The target is a 4Fe-4S ferredoxin-type domain-containing protein from Eubacteriales.

Target sequence: MKNDFRGNCVYCGHCQPCPSEIDIATVNKYMDIARLTPEHVPPSIKSHYQNLLHRGDECIGCRSCEKRCPFGVPVIENMAEASRVFGMGGNKASAE

Starting antibody Fv, numbered sequentially along each chain: VH: QVQLQQPGAELVKPGASVKLSCKASGYTLDFIHIHWVKQRPGRGLEWIGRIQTFSDYRAYNEKFKSKATLTVDKPSSTAYMALSSLTSADSAVYYCARTWDITEPGIAYWGQGTTLTVSS VL: QAVVTQESALTTSPGETVTLTCRSSTGALTEDDNVNWVQEKPDHLFTGLIGGTSDRIPGVPARFSGSLIGDKAALTITGGQTEDEAIYFCALEGGNYMVFGGGTKLTVL

Backbone model:
Amino acid sequence: MKNDFRGNCVYCGHCQPCPSEIDIATVNKYMDIARLTPEHVPPSIKSHYQNLLHRGDECIGCRSCEKRCPFGVPVIENMAEASRVFGMGGNKASAE
Amino acid sequence: QVQLQQPGAELVKPGASVKLSCKASGYTLDFIHIHWVKQRPGRGLEWIGRIQTFSDYRAYNEKFKSKATLTVDKPSSTAYMALSSLTSADSAVYYCARTWDITEPGIAYWGQGTTLTVSS
Amino acid sequence: QAVVTQESALTTSPGETVTLTCRSSTGALTEDDNVNWVQEKPDHLFTGLIGGTSDRIPGVPARFSGSLIGDKAALTITGGQTEDEAIYFCALEGGNYMVFGGGTKLTVL
């Protein structure tokens, strides 16, 4: 396991606002959990992600969050990875 | 190096549908956004929508939600925009454009555009 | 929906600095907003310049910079060149929208 903590989210919320209204800290938290067991992502975490109002695939890549983050978190990459790992989810109000 | 190839022209009749293609050259359509833009003389540029190549997520300008459908075919590295129920108001140049990658903001590379003419 | 407004035309000379502006009808543009800049040269040749208001797209010459000036977004060309003669569009981008301005025709004499 790599022990370089640069680029790690501390869930502080200073990255907001997001133009897609993504709860970035929560998505990052779910990704941190998924990375602990990549061959077996807990179904409960996948379900929690899929129930978010705005999910990682809604990221427009504007980098506003990364400019605000003092810890160098690669938020855009995390949003893309979340969409790959957790999928788009079930019924949603967002564009499809 | 980074090319988006679009057909130069399409001629279609009113009421028909058309599927405009946008082929990536020399790379796969992974981890980018593809935008579609309409240009008419005197009307400027109108954003139609975007599609994410890694999730099939699509966002549309409200004006075009019943007109346009965006898709990506990853094996052929081709993005498509289908336009339905064509009228003369749909005659325009249509561009596909892409981001550099998902981590770089901005609409980096544009196709040459397809001139769509809707005429009896 | 927002109306995005740009100067219709500007003239500059080689070596001079010129600033193009982009204004939204919905209010002041701030660091929470995201503005793209795109160059159109003759025969529909479009090239992206700036994204996220100030981020230069890789490969774009350093003379192009994006910023906020007052309540507007701005594209500054420092030391303009004759090949910079083009139409420049700004676009205000949000989560599910993008609105282009009318474009500024820059003439380089």

All structures and outcomes here are computed, so every verdict rests on a prediction, not a measurement.

## Trial 1: heavy Y57R

The binder with heavy Y57R is a stronger predicted hit than the starting design. In CDR-H2, heavy Tyr57 rests against target Asp57 and Glu58. Arginine keeps that packing and adds salt bridges to both, while heavy Phe31 and Phe54 gain contact with the target helix bearing Ser83. These gains appear to outweigh the like charge of nearby target Arg55 and the loss of heavy Gln52's hydrogen bonds. This variant becomes the working design.

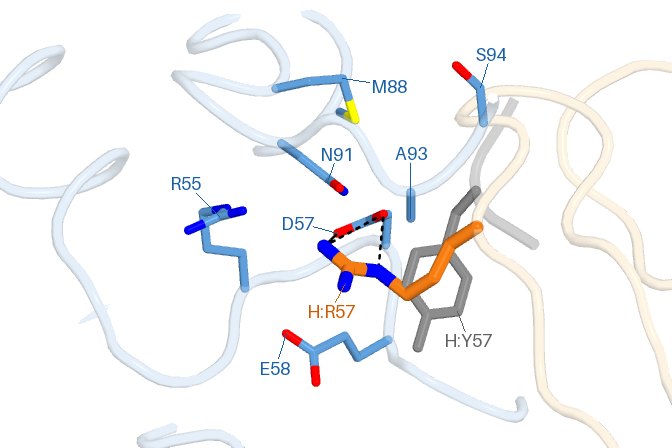
Heavy Y57R, with the old side chain gray, the new one orange, and target residues including Arg55, Asp57 and Glu58 blue. In every panel, a dashed line is a polar contact in that particular model; the text follows the consensus of the predictions, so the two can differ.

## Trial 2: heavy P105N

Heavy P105N yields a binder predicted to grip the target far less firmly than the working design. Heavy Pro105, in CDR-H3, lies against target Cys62 and Arg63, but the asparagine variant cannot be placed reliably. Proline's compact ring may supply both fit and loop rigidity, and it stays.

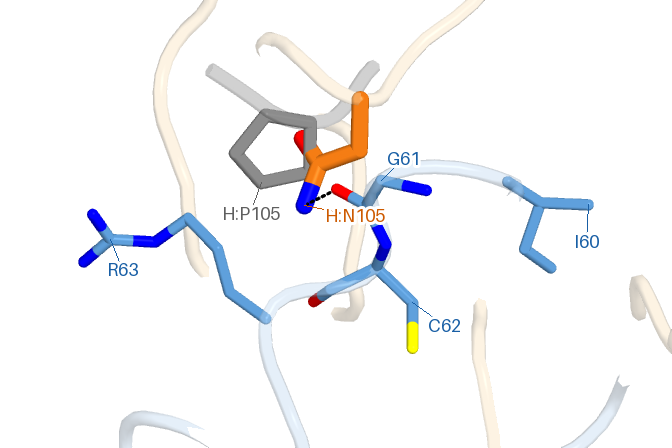
Heavy P105N beside target Cys62 and Arg63.

## Trial 3: heavy E104T

Following heavy E104T, predicted binding is enhanced. This CDR-H3 glutamate forms a salt bridge with target Arg63, whereas threonine only grazes target Gly61. Heavy Thr103 also loses its backbone hydrogen bond to target Arg63, while heavy His33 gains one to the backbone of target Cys59. That new bond may help, but the contacts do not fully explain the gain. The replacement joins the working design.

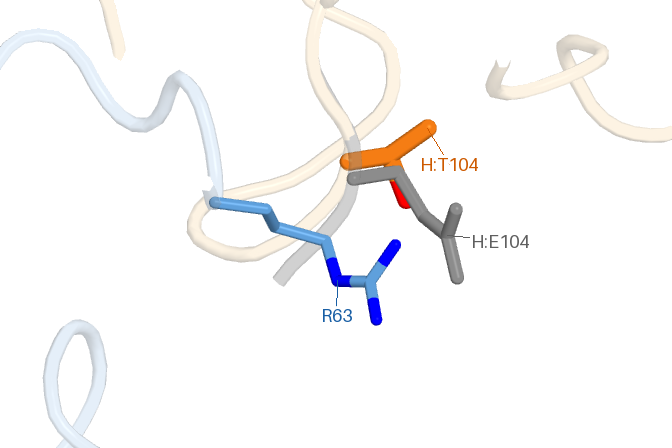
Heavy E104T beside target Arg63.

## Trial 4: light G95F

Applied to the working design, light G95F is predicted to be highly detrimental to binding. Light Gly95, in CDR-L3, brushes target Pro19, Ser20 and Ile60. Phenylalanine leaves the binding arrangement uncertain, perhaps because its ring lacks room or the loop needs glycine's flexibility. Glycine is retained.

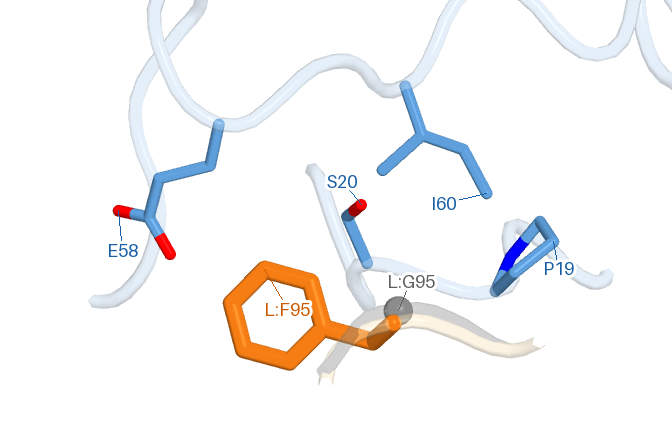
Light G95F near target Pro19, Ser20 and Ile60.

## Trial 5: heavy D56G

With heavy D56G, predicted affinity holds about steady. Heavy Asp56, in CDR-H2, touches target Gly90, while glycine makes no lasting contact. The aspartate's contact therefore seems dispensable, but the working design is unchanged.

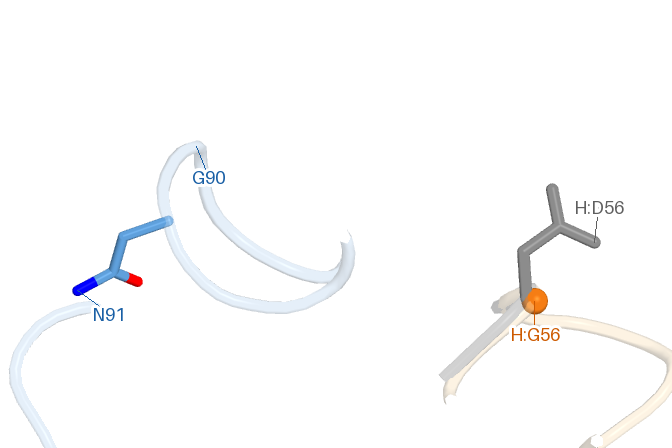
Heavy D56G near target Gly90 and Asn91.

## Trial 6: heavy R50W

The binder with heavy R50W is a much weaker predicted hit than the working design. Heavy Arg50, in CDR-H2, only just reaches target Ile60, and tryptophan gives no dependable model of the complex. A broad, rigid ring may not fit where a slender, flexible chain does, even beside a hydrophobic partner. Arginine stays.

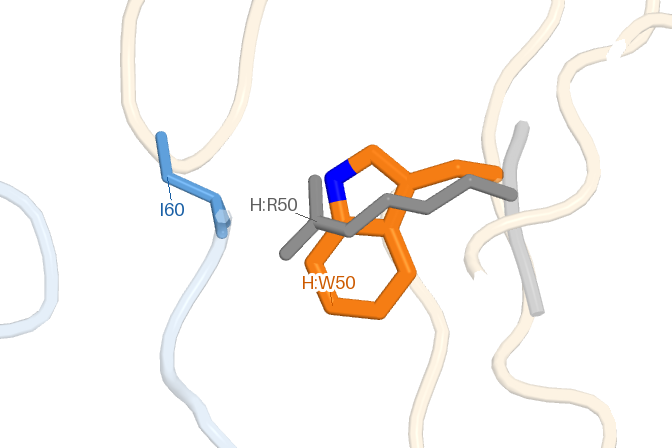
Heavy R50W beside target Ile60.

## Trial 7: heavy P105W

Heavy P105W yields a binder expected to hold the target far less firmly. Proline's fit against target Cys62 and Arg63 gives way to an uncertain complex. Since polar asparagine and bulky tryptophan fare alike, CDR-H3 probably depends on proline's particular shape. The replacement is dropped.

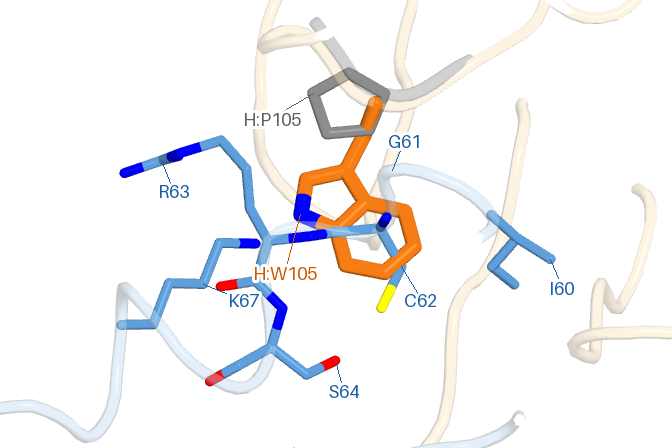
Heavy P105W laid onto the earlier design's pose, near target Gly61, Cys62 and Arg63.

## Trial 8: light S54R

Following light S54R, predicted binding is sharply reduced. Light Ser54, in CDR-L2, makes glancing contact with target Lys67, which pairs with light Asp55. The variant has no reliable placement, but an added positive charge could repel that lysine or compete for the aspartate. Serine remains.

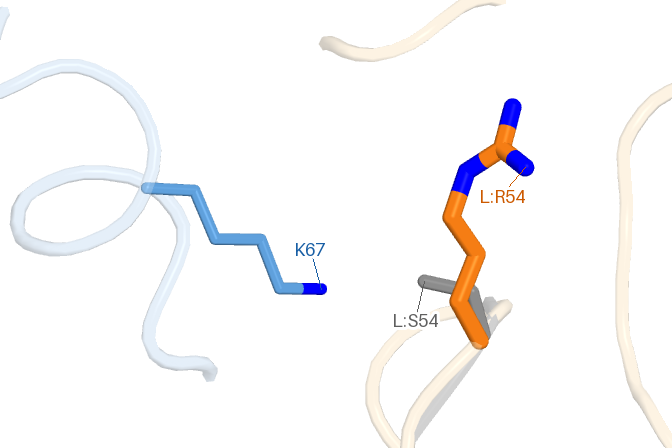
Light S54R beside target Lys67.

## Trial 9: light G95L

Light G95L is predicted to be very harmful to binding. Glycine skims target Pro19, Ser20 and Ile60, whereas leucine, like phenylalanine, leaves the complex unresolved. This suggests a limit on space or backbone shape that is not peculiar to aromatic rings. The working design keeps glycine.

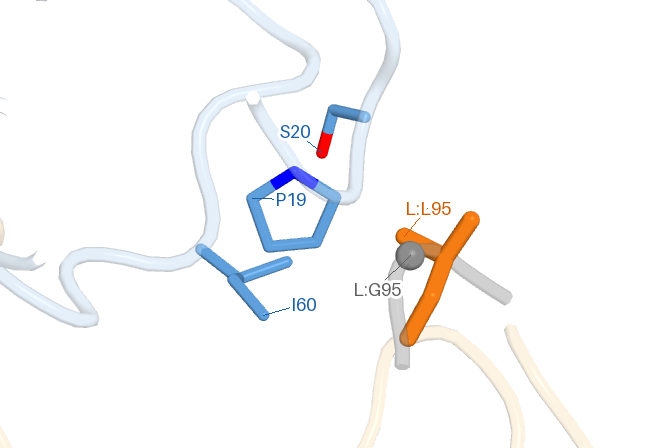
Light G95L near target Pro19, Ser20 and Ile60.

## Trial 10: heavy Q52N+D56G+R57W + light D32Y

With heavy Q52N+D56G+R57W + light D32Y, predicted affinity rises. In CDR-H2, heavy Gln52 hardly reaches target Asp57, while the shorter asparagine hydrogen-bonds to its backbone. Heavy Gly56 gives up aspartate's contact with target Gly90 and grazes target Ala93. Heavy Trp57 loses arginine's salt bridges, but removes the like charge near target Arg55 and spreads its ring against target Glu58, Ser94 and Ala95.

In CDR-L1, light Asp32 touches target Pro17 and pairs with target Arg68. Tyrosine instead lies against the long side chains of target Lys67 and Arg68, and its backbone hydrogen-bonds to target Ser64, which loses its bond to light Asn34. Heavy Arg50 now packs against target Ile60, and the light Glu31 backbone bonds to target Lys67.

Broader packing and backbone bonds may more than repay the lost salt bridges, though no single replacement can take the credit. All four enter the working design.

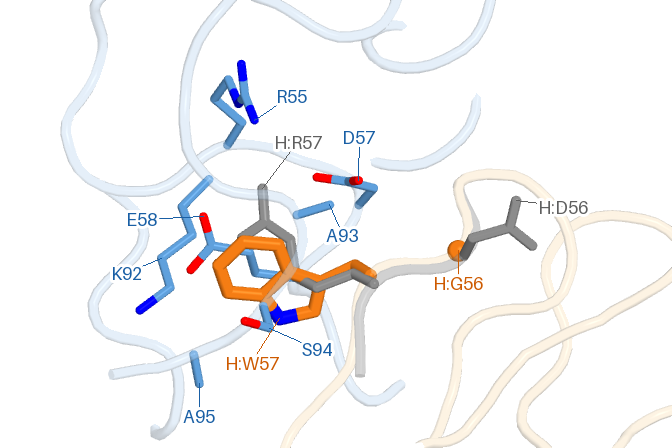
Heavy D56G+R57W near target Asp57, Glu58, Ala93, Ser94 and Ala95.

## Trial 11: heavy H33Y + light Y32D+G94N+G95S

The binder with heavy H33Y + light Y32D+G94N+G95S is a far weaker predicted hit. In CDR-H1, heavy Tyr33 keeps histidine's contacts with target Cys59 and Ile60 and adds a hydrogen bond to the target Asp57 backbone. Light Asp32 recovers its earlier contacts at the expense of tyrosine's. Light Asn94, like glycine, merely brushes target Pro19 and Ile60, while light Ser95 settles against target Ser20.

Heavy Arg50 and light Glu31 lose their recently gained contacts. Removing light Tyr32 or Gly95 could explain the drop, but the effects cannot be separated. None of these replacements is kept.

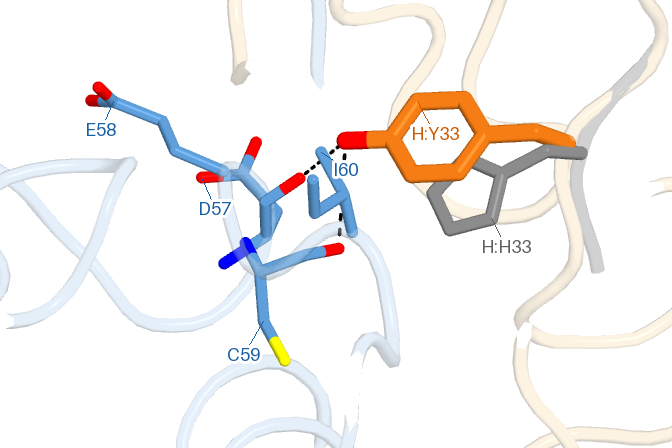
Heavy H33Y near target Asp57, Cys59 and Ile60.

## Trial 12: heavy D30A+N52T+F54W+P105D

Heavy D30A+N52T+F54W+P105D yields a binder with a much looser predicted grip. In the working design, heavy Asp30 forms a salt bridge with target Arg84, heavy Asn52 bonds to the target Asp57 backbone, and heavy Phe54 covers target Ser83 and Arg84. The variant's contacts cannot be assigned with confidence. Losing heavy Pro105 beside target Cys62 and Arg63 is a plausible cause, given the earlier trials, though the other replacements may contribute. The set is discarded.

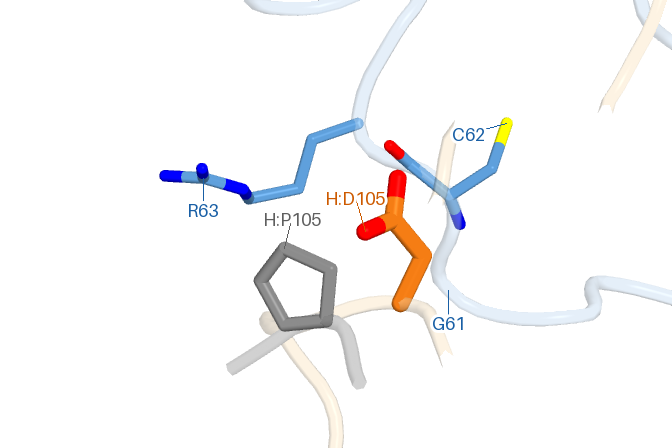
Heavy P105D beside target Gly61, Cys62 and Arg63.

## Trial 13: heavy R58P

Following heavy R58P, modelled binding is greatly reduced. Heavy Arg58 hydrogen-bonds to the target Ala93 backbone, while proline makes no persistent contact. Heavy His33 also loses its packing against target Ile60, and light Asp55 its salt bridge with target Lys67. Proline may distort CDR-H2 enough to shift the wider interface. Arginine is retained.

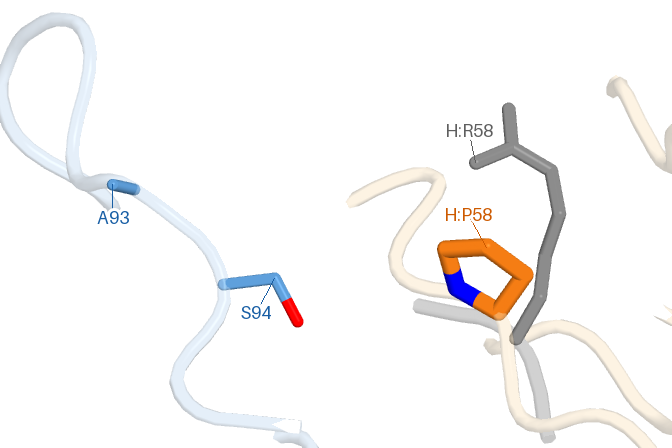
Heavy R58P near target Ala93 and Ser94.

## Trial 14: heavy W57T

Applied to the working design, heavy W57T is predicted to be detrimental to binding. Threonine hydrogen-bonds to target Asp57 but gives up tryptophan's packing against target Glu58, Ser94 and Ala95. Heavy Asp30 loses its salt bridge, although heavy Thr103 gains packing against target Ile76, and light Asp55 against target Arg63. Together with the arginine result, this suggests that reach and extensive contact matter here. Tryptophan stays.

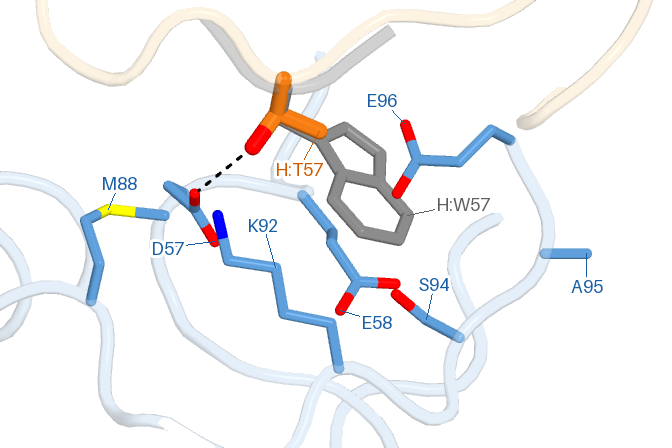
Heavy W57T near target Asp57, Glu58, Ser94 and Ala95.

## Trial 15: heavy S55L+A59Y+T103H + light N34F

With heavy S55L+A59Y+T103H + light N34F, predicted affinity falls steeply. Beforehand, heavy Ser55 hydrogen-bonds to target Asp57, heavy Thr103 touches target Glu77, light Asn34 touches target Cys62, and heavy Ala59 has no consistent target partner. Every replacement adds bulk, and leucine removes serine's hydroxyl. Crowding is plausible, but without a trustworthy structure the cause remains open. The working design is unchanged.

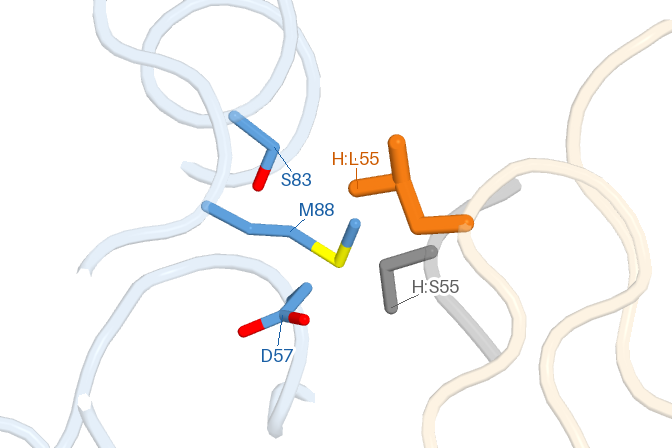
Heavy S55L laid onto the earlier design's pose, near target Asp57, Ser83 and Met88.

## The resulting design

The best design comes from trial 10 and carries heavy Q52N+D56G+Y57W+E104T + light D32Y relative to the start. Its predicted binding is far better than the starting design's, and its interface is modelled with confidence.

Final sequence: VH: QVQLQQPGAELVKPGASVKLSCKASGYTLDFIHIHWVKQRPGRGLEWIGRINTFSGWRAYNEKFKSKATLTVDKPSSTAYMALSSLTSADSAVYYCARTWDITTPGIAYWGQGTTLTVSS VL: QAVVTQESALTTSPGETVTLTCRSSTGALTEYDNVNWVQEKPDHLFTGLIGGTSDRIPGVPARFSGSLIGDKAALTITGGQTEDEAIYFCALEGGNYMVFGGGTKLTVL

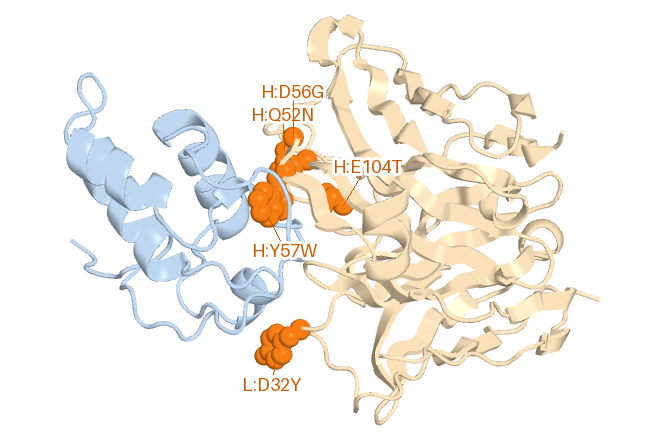
The whole final complex, with the target pale blue, the binder pale orange and the side chains that differ from the start as orange spheres.

## What this target wants from a binder

The predictions favor polar side chains at heavy Asn52, Ser55 and His33, hydrogen-bonding around target Asp57 and Cys59, with heavy Arg50 against target Ile60 and heavy Pro105 against target Cys62 and Arg63. At heavy position 57 they favor a large side chain that engages target Glu58, either arginine through charge or, in the best combination, tryptophan through packing.

On the target's basic helical patches, the favored design pairs an aromatic residue with an acid: light Tyr32 and Asp55 around target Lys67, and heavy Phe54 and Asp30 at target Arg84. Not every salt bridge needs preserving, as heavy Thr104 shows.

The predictions argue against replacing heavy Pro105, adding bulk at light Gly95, or introducing tryptophan at heavy position 50, proline at heavy position 58 or arginine at light position 54. On this target, a binder residue that makes little contact is not necessarily free to grow.